Student: The target is a putative phosphate transport regulator from Thermotogota: MPRLIDKLFPKESPLRLLKEHADLVLKASSYLPEALELYFEGDLKKITVMSKEVEELERQADDIKARIRASYMKLKFVYFEKSDLMTILHKADSVIDGVDDVLKILQMNSVEGLEKTDIPKNFISLGEDSFKSVQLMHDLIKTLLDIVESSFAPKEIGKEVKEIDELENYEFDTDVRSVELGKMLYAQKNRMNPVDILYLEKLTTTISDIADSAENVAEAILMVIKS

The starting nanobody, numbered sequentially like the target, is: EVQLVESGGGLVQPGGSLRLSCAASGFTLNDNDYIGWVRRAPGKGEELVARIQLVGSRTSYADSVKGRFTISADISKNTAYLQMNSLRVEDTAVYYCAKSTRLLIRRDIDADYWGQGTLVTVSS

Co-folded model of the target and the binder:
């Protein structure tokens, strides 16, 4: 009967909807590096536009979440437990929430006098690291779909484990860069308004939390495939 | 062999147009990529004139070329383009195609792959 269930839901399966959700998360996170570049260039108008576009992507992601929940209420899930899929979905949704938060924080305060420091470049690099972590997370969700479609072929499981390791190692490197950026910020303590240092530290944490959220998806997937 | 090959440069009068092409070979352009056009005029540093992020097809331009230049990509042809309109003498430079998996930052351009360059001369 597993084959009949697979044939009944090829395009509307909760797992394919999870992939569609991940596509929106990836698209939203792609704004991070350029949004940070624009922030330090002082182009608040473009950041406001990006923020509205991410809000729309977040709304679309919420619609997919509702469709996954509705699909689950009607169907038995034969590949892995319902709670495991919902955990993966919840953690993936935290990623796009974090992207939205960054764009909102960028609109709250303008910090001047950083042009001749390495702080702008390091913020942009941190945003790129978080975006890369989301790209890797997106790959994991694609491979999870491949695992299910291949009836848990060992080759696809091995690929997923390797990709999980890659994301975890990348997130570690992101944490190192986050610490170095924090050191750069506190090095300005005698020349910069303390409120601006706190603001930029909050921005640093909010950006790096996106990468941590992507790693949480990897951990949730690992728990599914090793059982 | 991984290559970016530029073409379409040449001599043109002020107010004219050129279309540069950047053909990728040995790899496939995908949504993870940024493509940029960087120019170097005699006695000047590098300037990122245009950038496209293939995820979402988002474009960005230097102020010096905004409204006159258009960057695009055709993934099915593995090629990126720079349409240059209303050319000025100061646009004279060698134009390089650049590809990166990270943002091509305007202040510090660092790319994974560079083309050999194509000369654009704008002269009456």
């Amino acid at each position: 009967m597993p084959r009949l269930i697979d044939k009944l839901f090829p395009k509307e399966s909760p797992l394919r909807l999870l992939k569609e959700h991940a596509d929106l998360v990836l698209k939203a996170s792609s704004y991070l590096p350029e949004a940070l570049e624009l922030y330090f260039e002082g182009d608040l108008k473009k950041i406001t536009v990006m923020s509205k576009e991410v809000e729309e992507l977040e709304r679309q992601a919420d619609d997919i979440k509702a469709r996954i929940r509705a699909s689950y209420m009607k169907l038995k899930f034969v590949y892995f437990e319902k709670s495991d899929l919902m955990t993966i979905l919840h953690k993936a949704d935290s990623v796009i929430d974090g992207v939205d938060d960054v764009l909102k924080i960028l609109q709250m305060n303008s910090v001047e006098g950083l042009e001749k420091t390495d702080i702008p470049k390091n913020f942009i690099s941190l945003g790129e690291d978080s975006f890369k972590s989301v790209q890797l997370m997106h790959d994991l969700i694609k491979t999870l779909l491949d695992i299910v479609e291949s009836s848990f072929a060992p080759k696809e499981i091995g690929k997923e484990v390797k990709e999980i390791d890659e994301l975890e190692n990348y997130e570690f490197d992101t944490d190192v860069r986050s610490v170095e950026l924090g050191k750069m910020l506190y090095a300005q303590k005698n020349r910069m308004n303390p409120v601006d240092i706190l603001y930029l530290e909050k921005l640093t944490t909010t950006i790096s939390d996106i990468a941590d959220s992507a790693e949480n998806v990897a951990e949730a997937i690992l728990m599914v495939i090793k059982s | 062999e991984v290559q970016l090959v530029e073409s379409g440069g040449g001599l043109v009068q002020p107010g004219g147009s050129l279309r540069l092409s950047c053909a990728a070979s040995g790899f496939t352009l995908n949504d993870n990529d940024y493509i940029g056009w960087v120019r170097r005029a005699p006695g000047k540093g590098e300037e990122l004139v245009a950038r496209i992020q293939l995820v979402g097809s988002r474009t960005s331009y230097a102020d010096s070329v905004k409204g006159r230049f258009t960057i695009s990509a055709d993934i099915s042809k593995n090629t990126a383009y720079l349409q240059m309109n209303s050319l000025r003498v100061e646009d004279t430079a060698v134009y390089y195609c650049a590809k990166s998996t990270r943002l091509l930052i305007r202040r510090d351009i660092d790319a994974d792959y560079w083309g050999q360059g194509t000369l654009v001369t704008v002269s009456s």

All structures and binding changes here are computed, not measured.

The binder's Ile105 rests against target Ile124. How does predicted affinity change with p.Ile105Arg?

Tutor: Predicted affinity rises, and this candidate becomes the baseline. In CDR3, Arg105 forms a salt bridge with target Glu128 and a hydrogen bond to Ser125. A long, positive side chain probably suits these polar neighbours, which isoleucine cannot bond with.

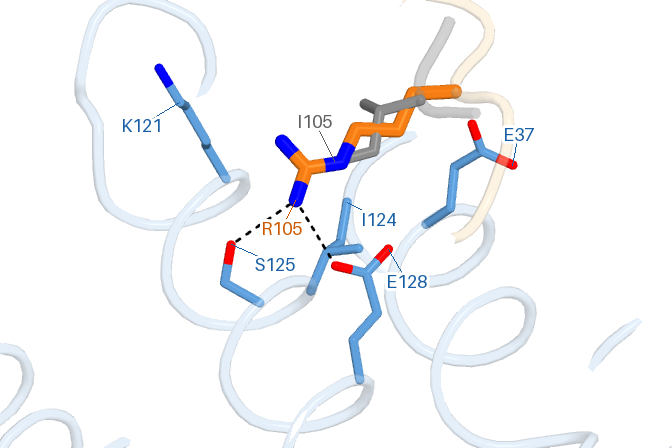
Substitution p.Ile105Arg near target Ile124, Ser125 and Glu128, with the old side chain gray, the new one orange and target residues blue. In every panel, a dashed line is a polar contact in that particular model; the discussion ignores those that don't recur across predictions.

Student: Binder Arg58 bonds to the target's Ser30 backbone, touches Tyr31 and pairs with Glu34. Does p.Arg58Phe + p.Arg105Thr, which also replaces the new arginine, tighten or loosen binding?

Tutor: It loosens it greatly, by the look of the prediction, so the baseline stays. The binder cannot be placed reliably, leaving its contacts unknown. Losing the salt bridges is a plausible cause, but neither substitution can be blamed alone.

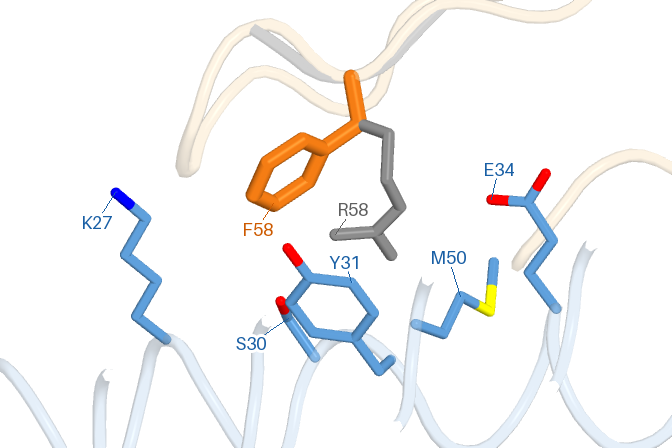
Substitution p.Arg58Phe, overlaid on the baseline pose, near target Ser30, Tyr31 and Glu34.

Student: Say we engineer p.Arg58Phe + p.Arg107Ala, where binder Arg107 only grazes target Glu115. Gain, loss or no real change?

Tutor: A large predicted loss, and neither is kept. Phe58 lies against target Glu34 without balancing its charge, and Ala107 makes no lasting contact. Phe58 is the suspect common to both poor candidates, though it has a companion each time.

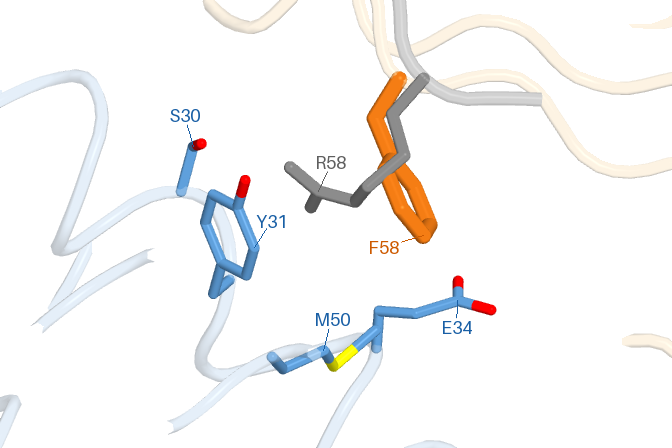
Substitution p.Arg58Phe beside target Ser30, Tyr31, Glu34 and Met50.

Student: Binder Asn32 hydrogen-bonds to target Gln135, and binder Arg106 pairs with target Glu37 and Glu41. Before I order p.Asn32Tyr + p.Arg106His, does it hurt binding?

Tutor: Yes, predicted binding suffers, so the baseline stands. Tyr32 touches target Leu26 and Gln135, but His106 merely brushes Glu37, and binder Arg105 loses its bonds to target Ser125 and Glu128. Histidine may be too short and too weakly charged for this acidic patch, although the tyrosine could also contribute.

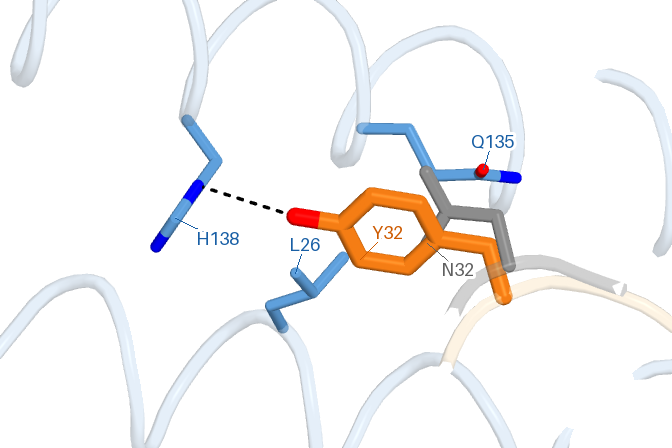
Substitution p.Asn32Tyr beside target Leu26, Gln135 and His138.

Student: Binder Gly56 hardly reaches target Lys27, and binder Asp110 has no stable partner on the target. Relative to the baseline, is p.Gly56Gln + p.Asp110Thr tighter or looser?

Tutor: Tighter, as modelled, and both carry forward. Gln56 lies against target Lys27 and Tyr31, hydrogen-bonding to Tyr31 and the Lys27 backbone, while Thr110 stays out of steady contact. Glutamine's reach may explain the gain, but so might removing a negative charge from a binder facing an acidic surface.

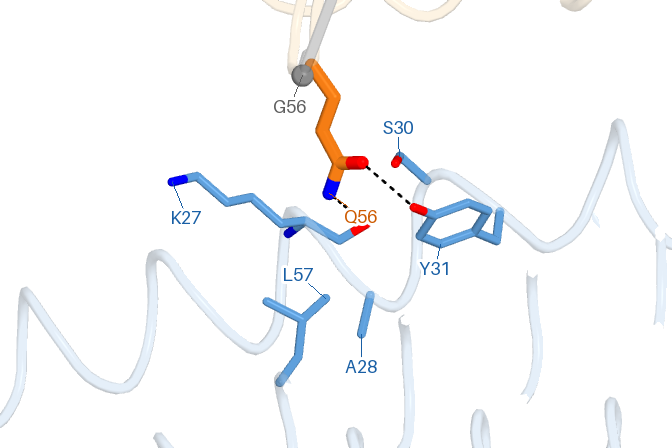
Substitution p.Gly56Gln beside target Lys27, Ser30 and Tyr31.

Student: Binder Leu103 nestles against target Pro33, Glu34 and Glu37, with its backbone bonded to Glu128. How does binding shift, if at all, with p.Leu103Arg?

Tutor: Predicted binding shifts sharply downward, so leucine stays. No dependable pose emerges to explain why. Perhaps this spot between helices needs compact, nonpolar packing despite the surrounding glutamates.

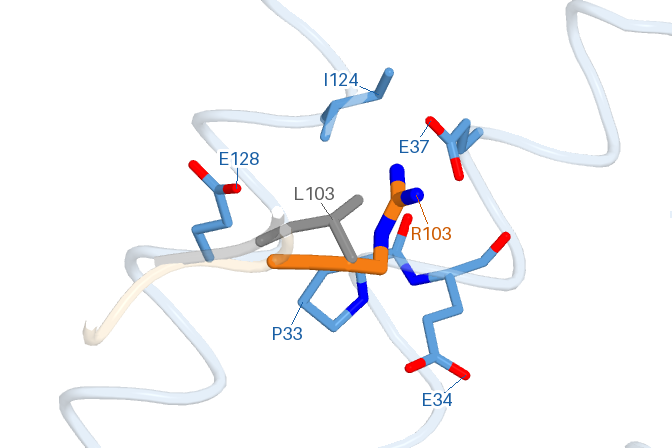
Substitution p.Leu103Arg, overlaid on the baseline pose, near target Pro33, Glu34, Glu37 and Glu128.

Student: Binder Val55, in CDR2, touches target Lys27. What happens to predicted affinity with p.Val55Leu?

Tutor: Predicted affinity rises, giving a new baseline. Leu55 reaches target Leu26 as well as Lys27, probably burying more nonpolar surface. Binder Tyr34 now leans on target Glu34, and binder Gln56 trades its hydrogen bond with target Tyr31 for one with Ser30.

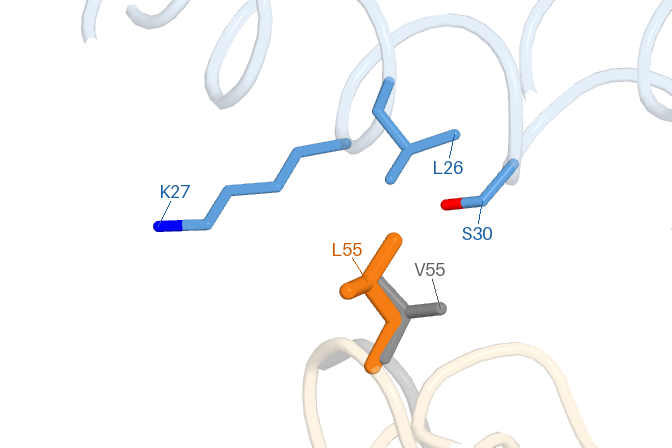
Substitution p.Val55Leu beside target Leu26, Lys27 and Ser30.

Student: Binder Arg105 now engages target Ile124, Ser125, Glu128 and the Lys121 backbone. With p.Arg105Tyr, is binding tightened or loosened?

Tutor: Loosened, going by the prediction, so arginine remains. Tyr105 rests on target Glu37, Lys121 and Ile124 but makes none of arginine's polar bonds, and binder Arg106 loses its bonds to target Glu37. Packing alone seems a poor replacement.

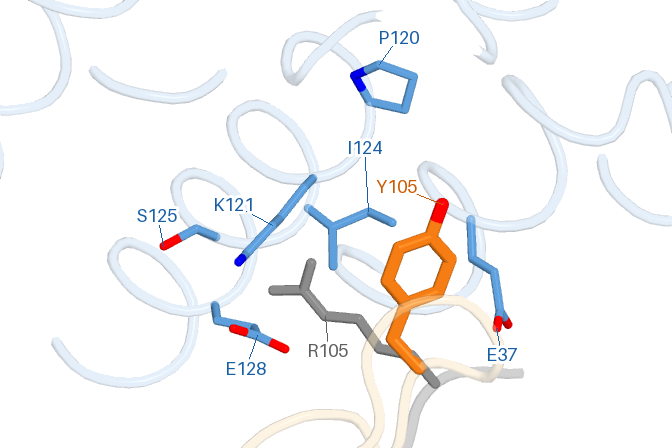
Substitution p.Arg105Tyr among target Glu37, Lys121, Ile124 and Glu128.

Student: Binder Arg58 still holds target Ser30, Tyr31 and Glu34. Say we introduce p.Arg58His alone: gain, loss or no real change?

Tutor: A predicted loss, and the baseline is unchanged. His58 touches and hydrogen-bonds to target Tyr31, but gives up the Ser30 bonds and the Glu34 salt bridge. Together with the phenylalanine candidates, this suggests that a ring cannot replace arginine's reach and charge.

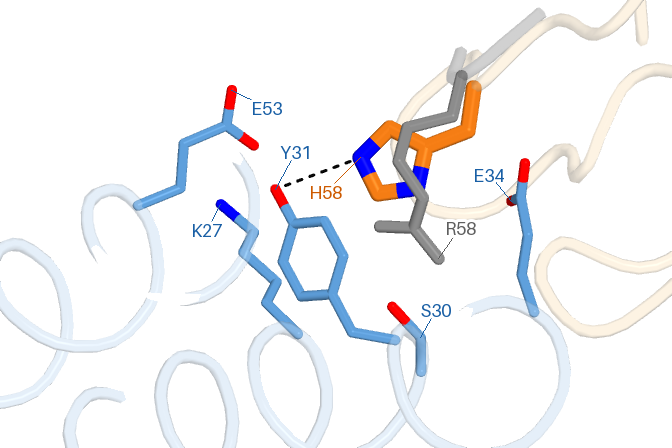
Substitution p.Arg58His beside target Ser30, Tyr31 and Glu34.

Student: Binder Leu55 sits against target Leu26 and Lys27. Before p.Leu55Gln goes on an order sheet, does it hurt binding?

Tutor: Yes, predicted binding suffers badly, so leucine is retained. Gln55 has no persistent target contact, the binder shifts, and its Tyr34 and Gln56 lose their bonds to target Glu34 and Ser30. A nonpolar side chain here probably helps seat the whole loop.

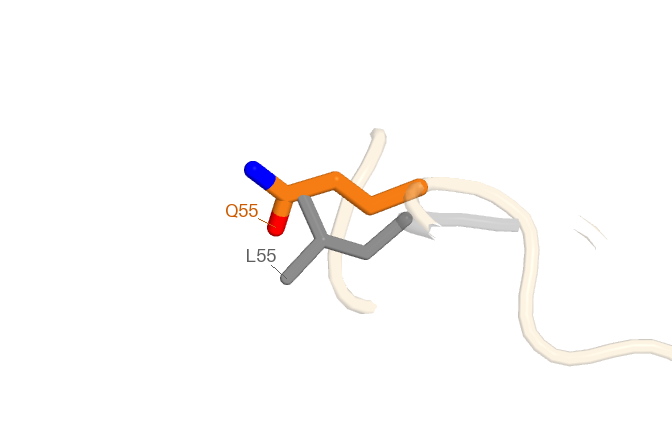
Substitution p.Leu55Gln, with the baseline binder overlaid on the candidate's pose.

Student: Binder Asp108 has no consistent target contact in the baseline. Is p.Asp108Glu a tighter or a looser binder?

Tutor: Neither; predicted affinity roughly matches the baseline, which stays. The longer Glu108 forms a salt bridge with target Lys121, but such a pair may add little if it is exposed to water.

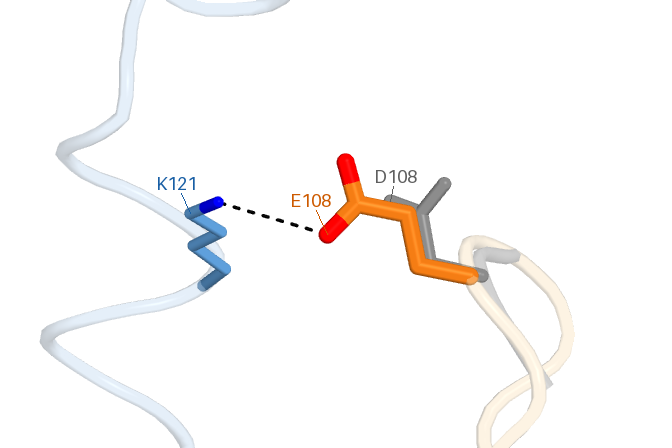
Substitution p.Asp108Glu beside target Lys121.

Student: Binder Leu103 covers target Pro33, Glu34 and Glu37, while binder Arg105 bonds to target Lys121, Ser125 and Glu128. How does binding shift, if at all, with p.Leu103Tyr + p.Arg105Met?

Tutor: It shifts downward in the prediction, and neither is adopted. Tyr103 keeps leucine's contacts, adding target Ile124 and a hydrogen bond to Glu37. Met105 only rests against target Lys121 and Ile124. Losing arginine's polar bonds would fit the Tyr105 result, though the two substitutions cannot be separated here.

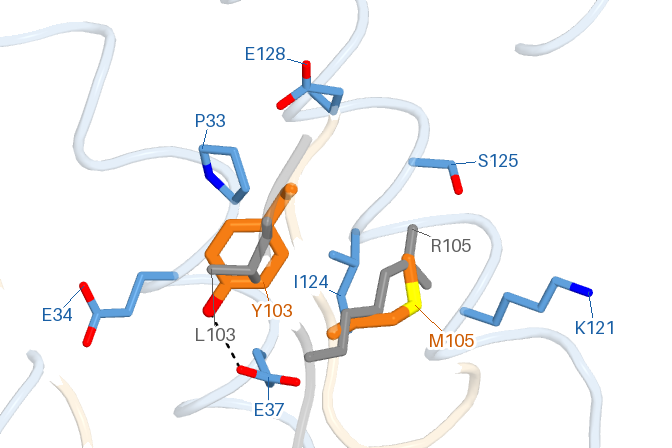
Substitutions p.Leu103Tyr + p.Arg105Met among target Pro33, Glu37, Lys121, Ile124 and Glu128.

Student: Binder Asn32, in CDR1, lies against target Gln135. Describe the change in predicted affinity with p.Asn32Val.

Tutor: Predicted affinity holds about steady, and the baseline keeps asparagine. Val32 touches the same target residue, suggesting that this contact does not need a polar side chain.

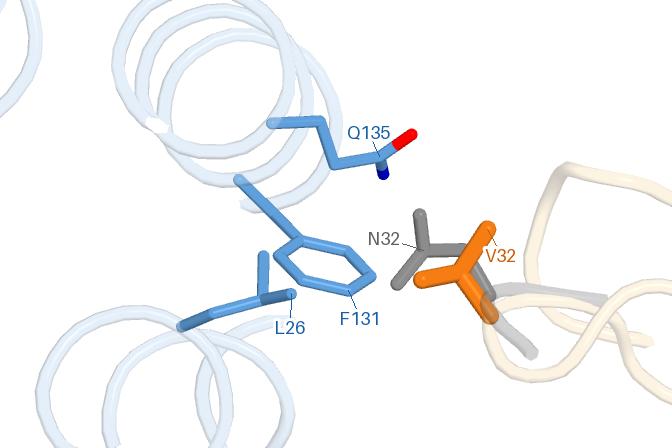
Substitution p.Asn32Val beside target Leu26, Phe131 and Gln135.

Student: Binder Arg106 forms salt bridges with target Glu37 and Glu41, and its backbone also bonds to Glu37. Does p.Arg106Glu tighten or loosen binding?

Tutor: It is predicted to loosen it, so arginine stays. Glu106 finds no stable contact, probably because the target's glutamates repel it. As in the His106 candidate, neighbouring binder Arg105 loses its polar bonds too, so Arg106 may help hold CDR3 in place.

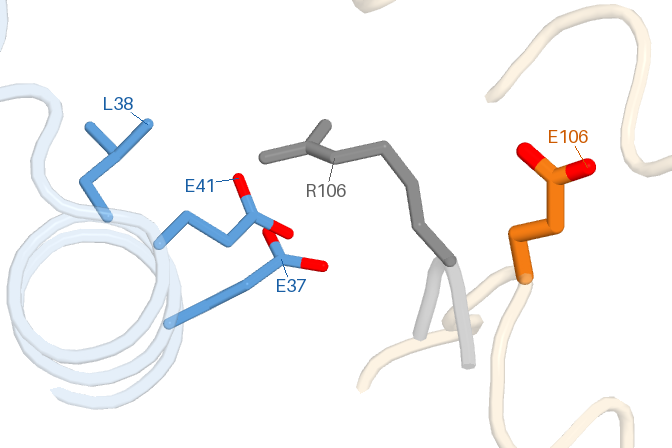
Substitution p.Arg106Glu near target Glu37, Leu38 and Glu41.

Student: Which design comes out best overall?

Tutor: The one carrying p.Val55Leu + p.Gly56Gln + p.Ile105Arg + p.Asp110Thr. Its predicted binding is far better than the starting design's, and its interface is modelled with confidence.

Its sequence is: EVQLVESGGGLVQPGGSLRLSCAASGFTLNDNDYIGWVRRAPGKGEELVARIQLLQSRTSYADSVKGRFTISADISKNTAYLQMNSLRVEDTAVYYCAKSTRLLRRRDITADYWGQGTLVTVSS

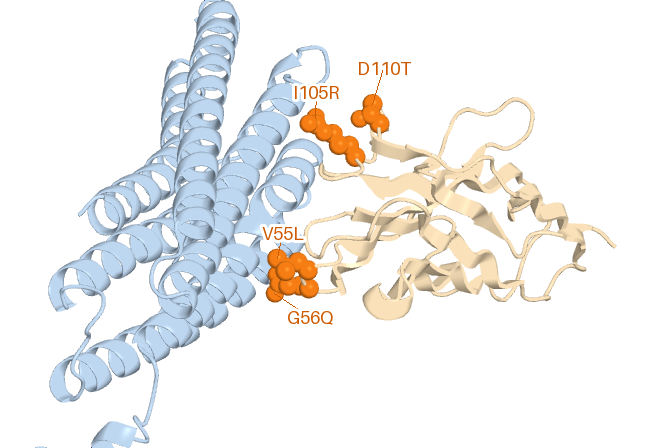
The whole final complex, with the target pale blue, the binder pale orange and side chains that differ from the start as orange spheres.

Student: What does this target want from a binder?

Tutor: The predictions favor long, positive side chains facing the glutamates on its helices: binder Arg58 with target Glu34, Arg105 with target Glu128, and Arg106 with target Glu37 and Glu41. Binder Arg51 also pairs with target Glu37, though no candidate tests it.

They also favor leucine at binder position 55, against target Leu26 and Lys27, and at 103, against target Pro33. Binder Gln56 adds contact with target Lys27 and Ser30, but its benefit appears only alongside Thr110. Binder positions 32 and 108 tolerate valine and glutamate, respectively, without a clear gain.

The predictions argue against trading the arginines at 58, 105 and 106 for rings, neutral chains or acids, and against glutamine at 55 or arginine at 103. Even on this acidic surface, positive charge seems to help only where it reaches a partner without displacing nonpolar packing.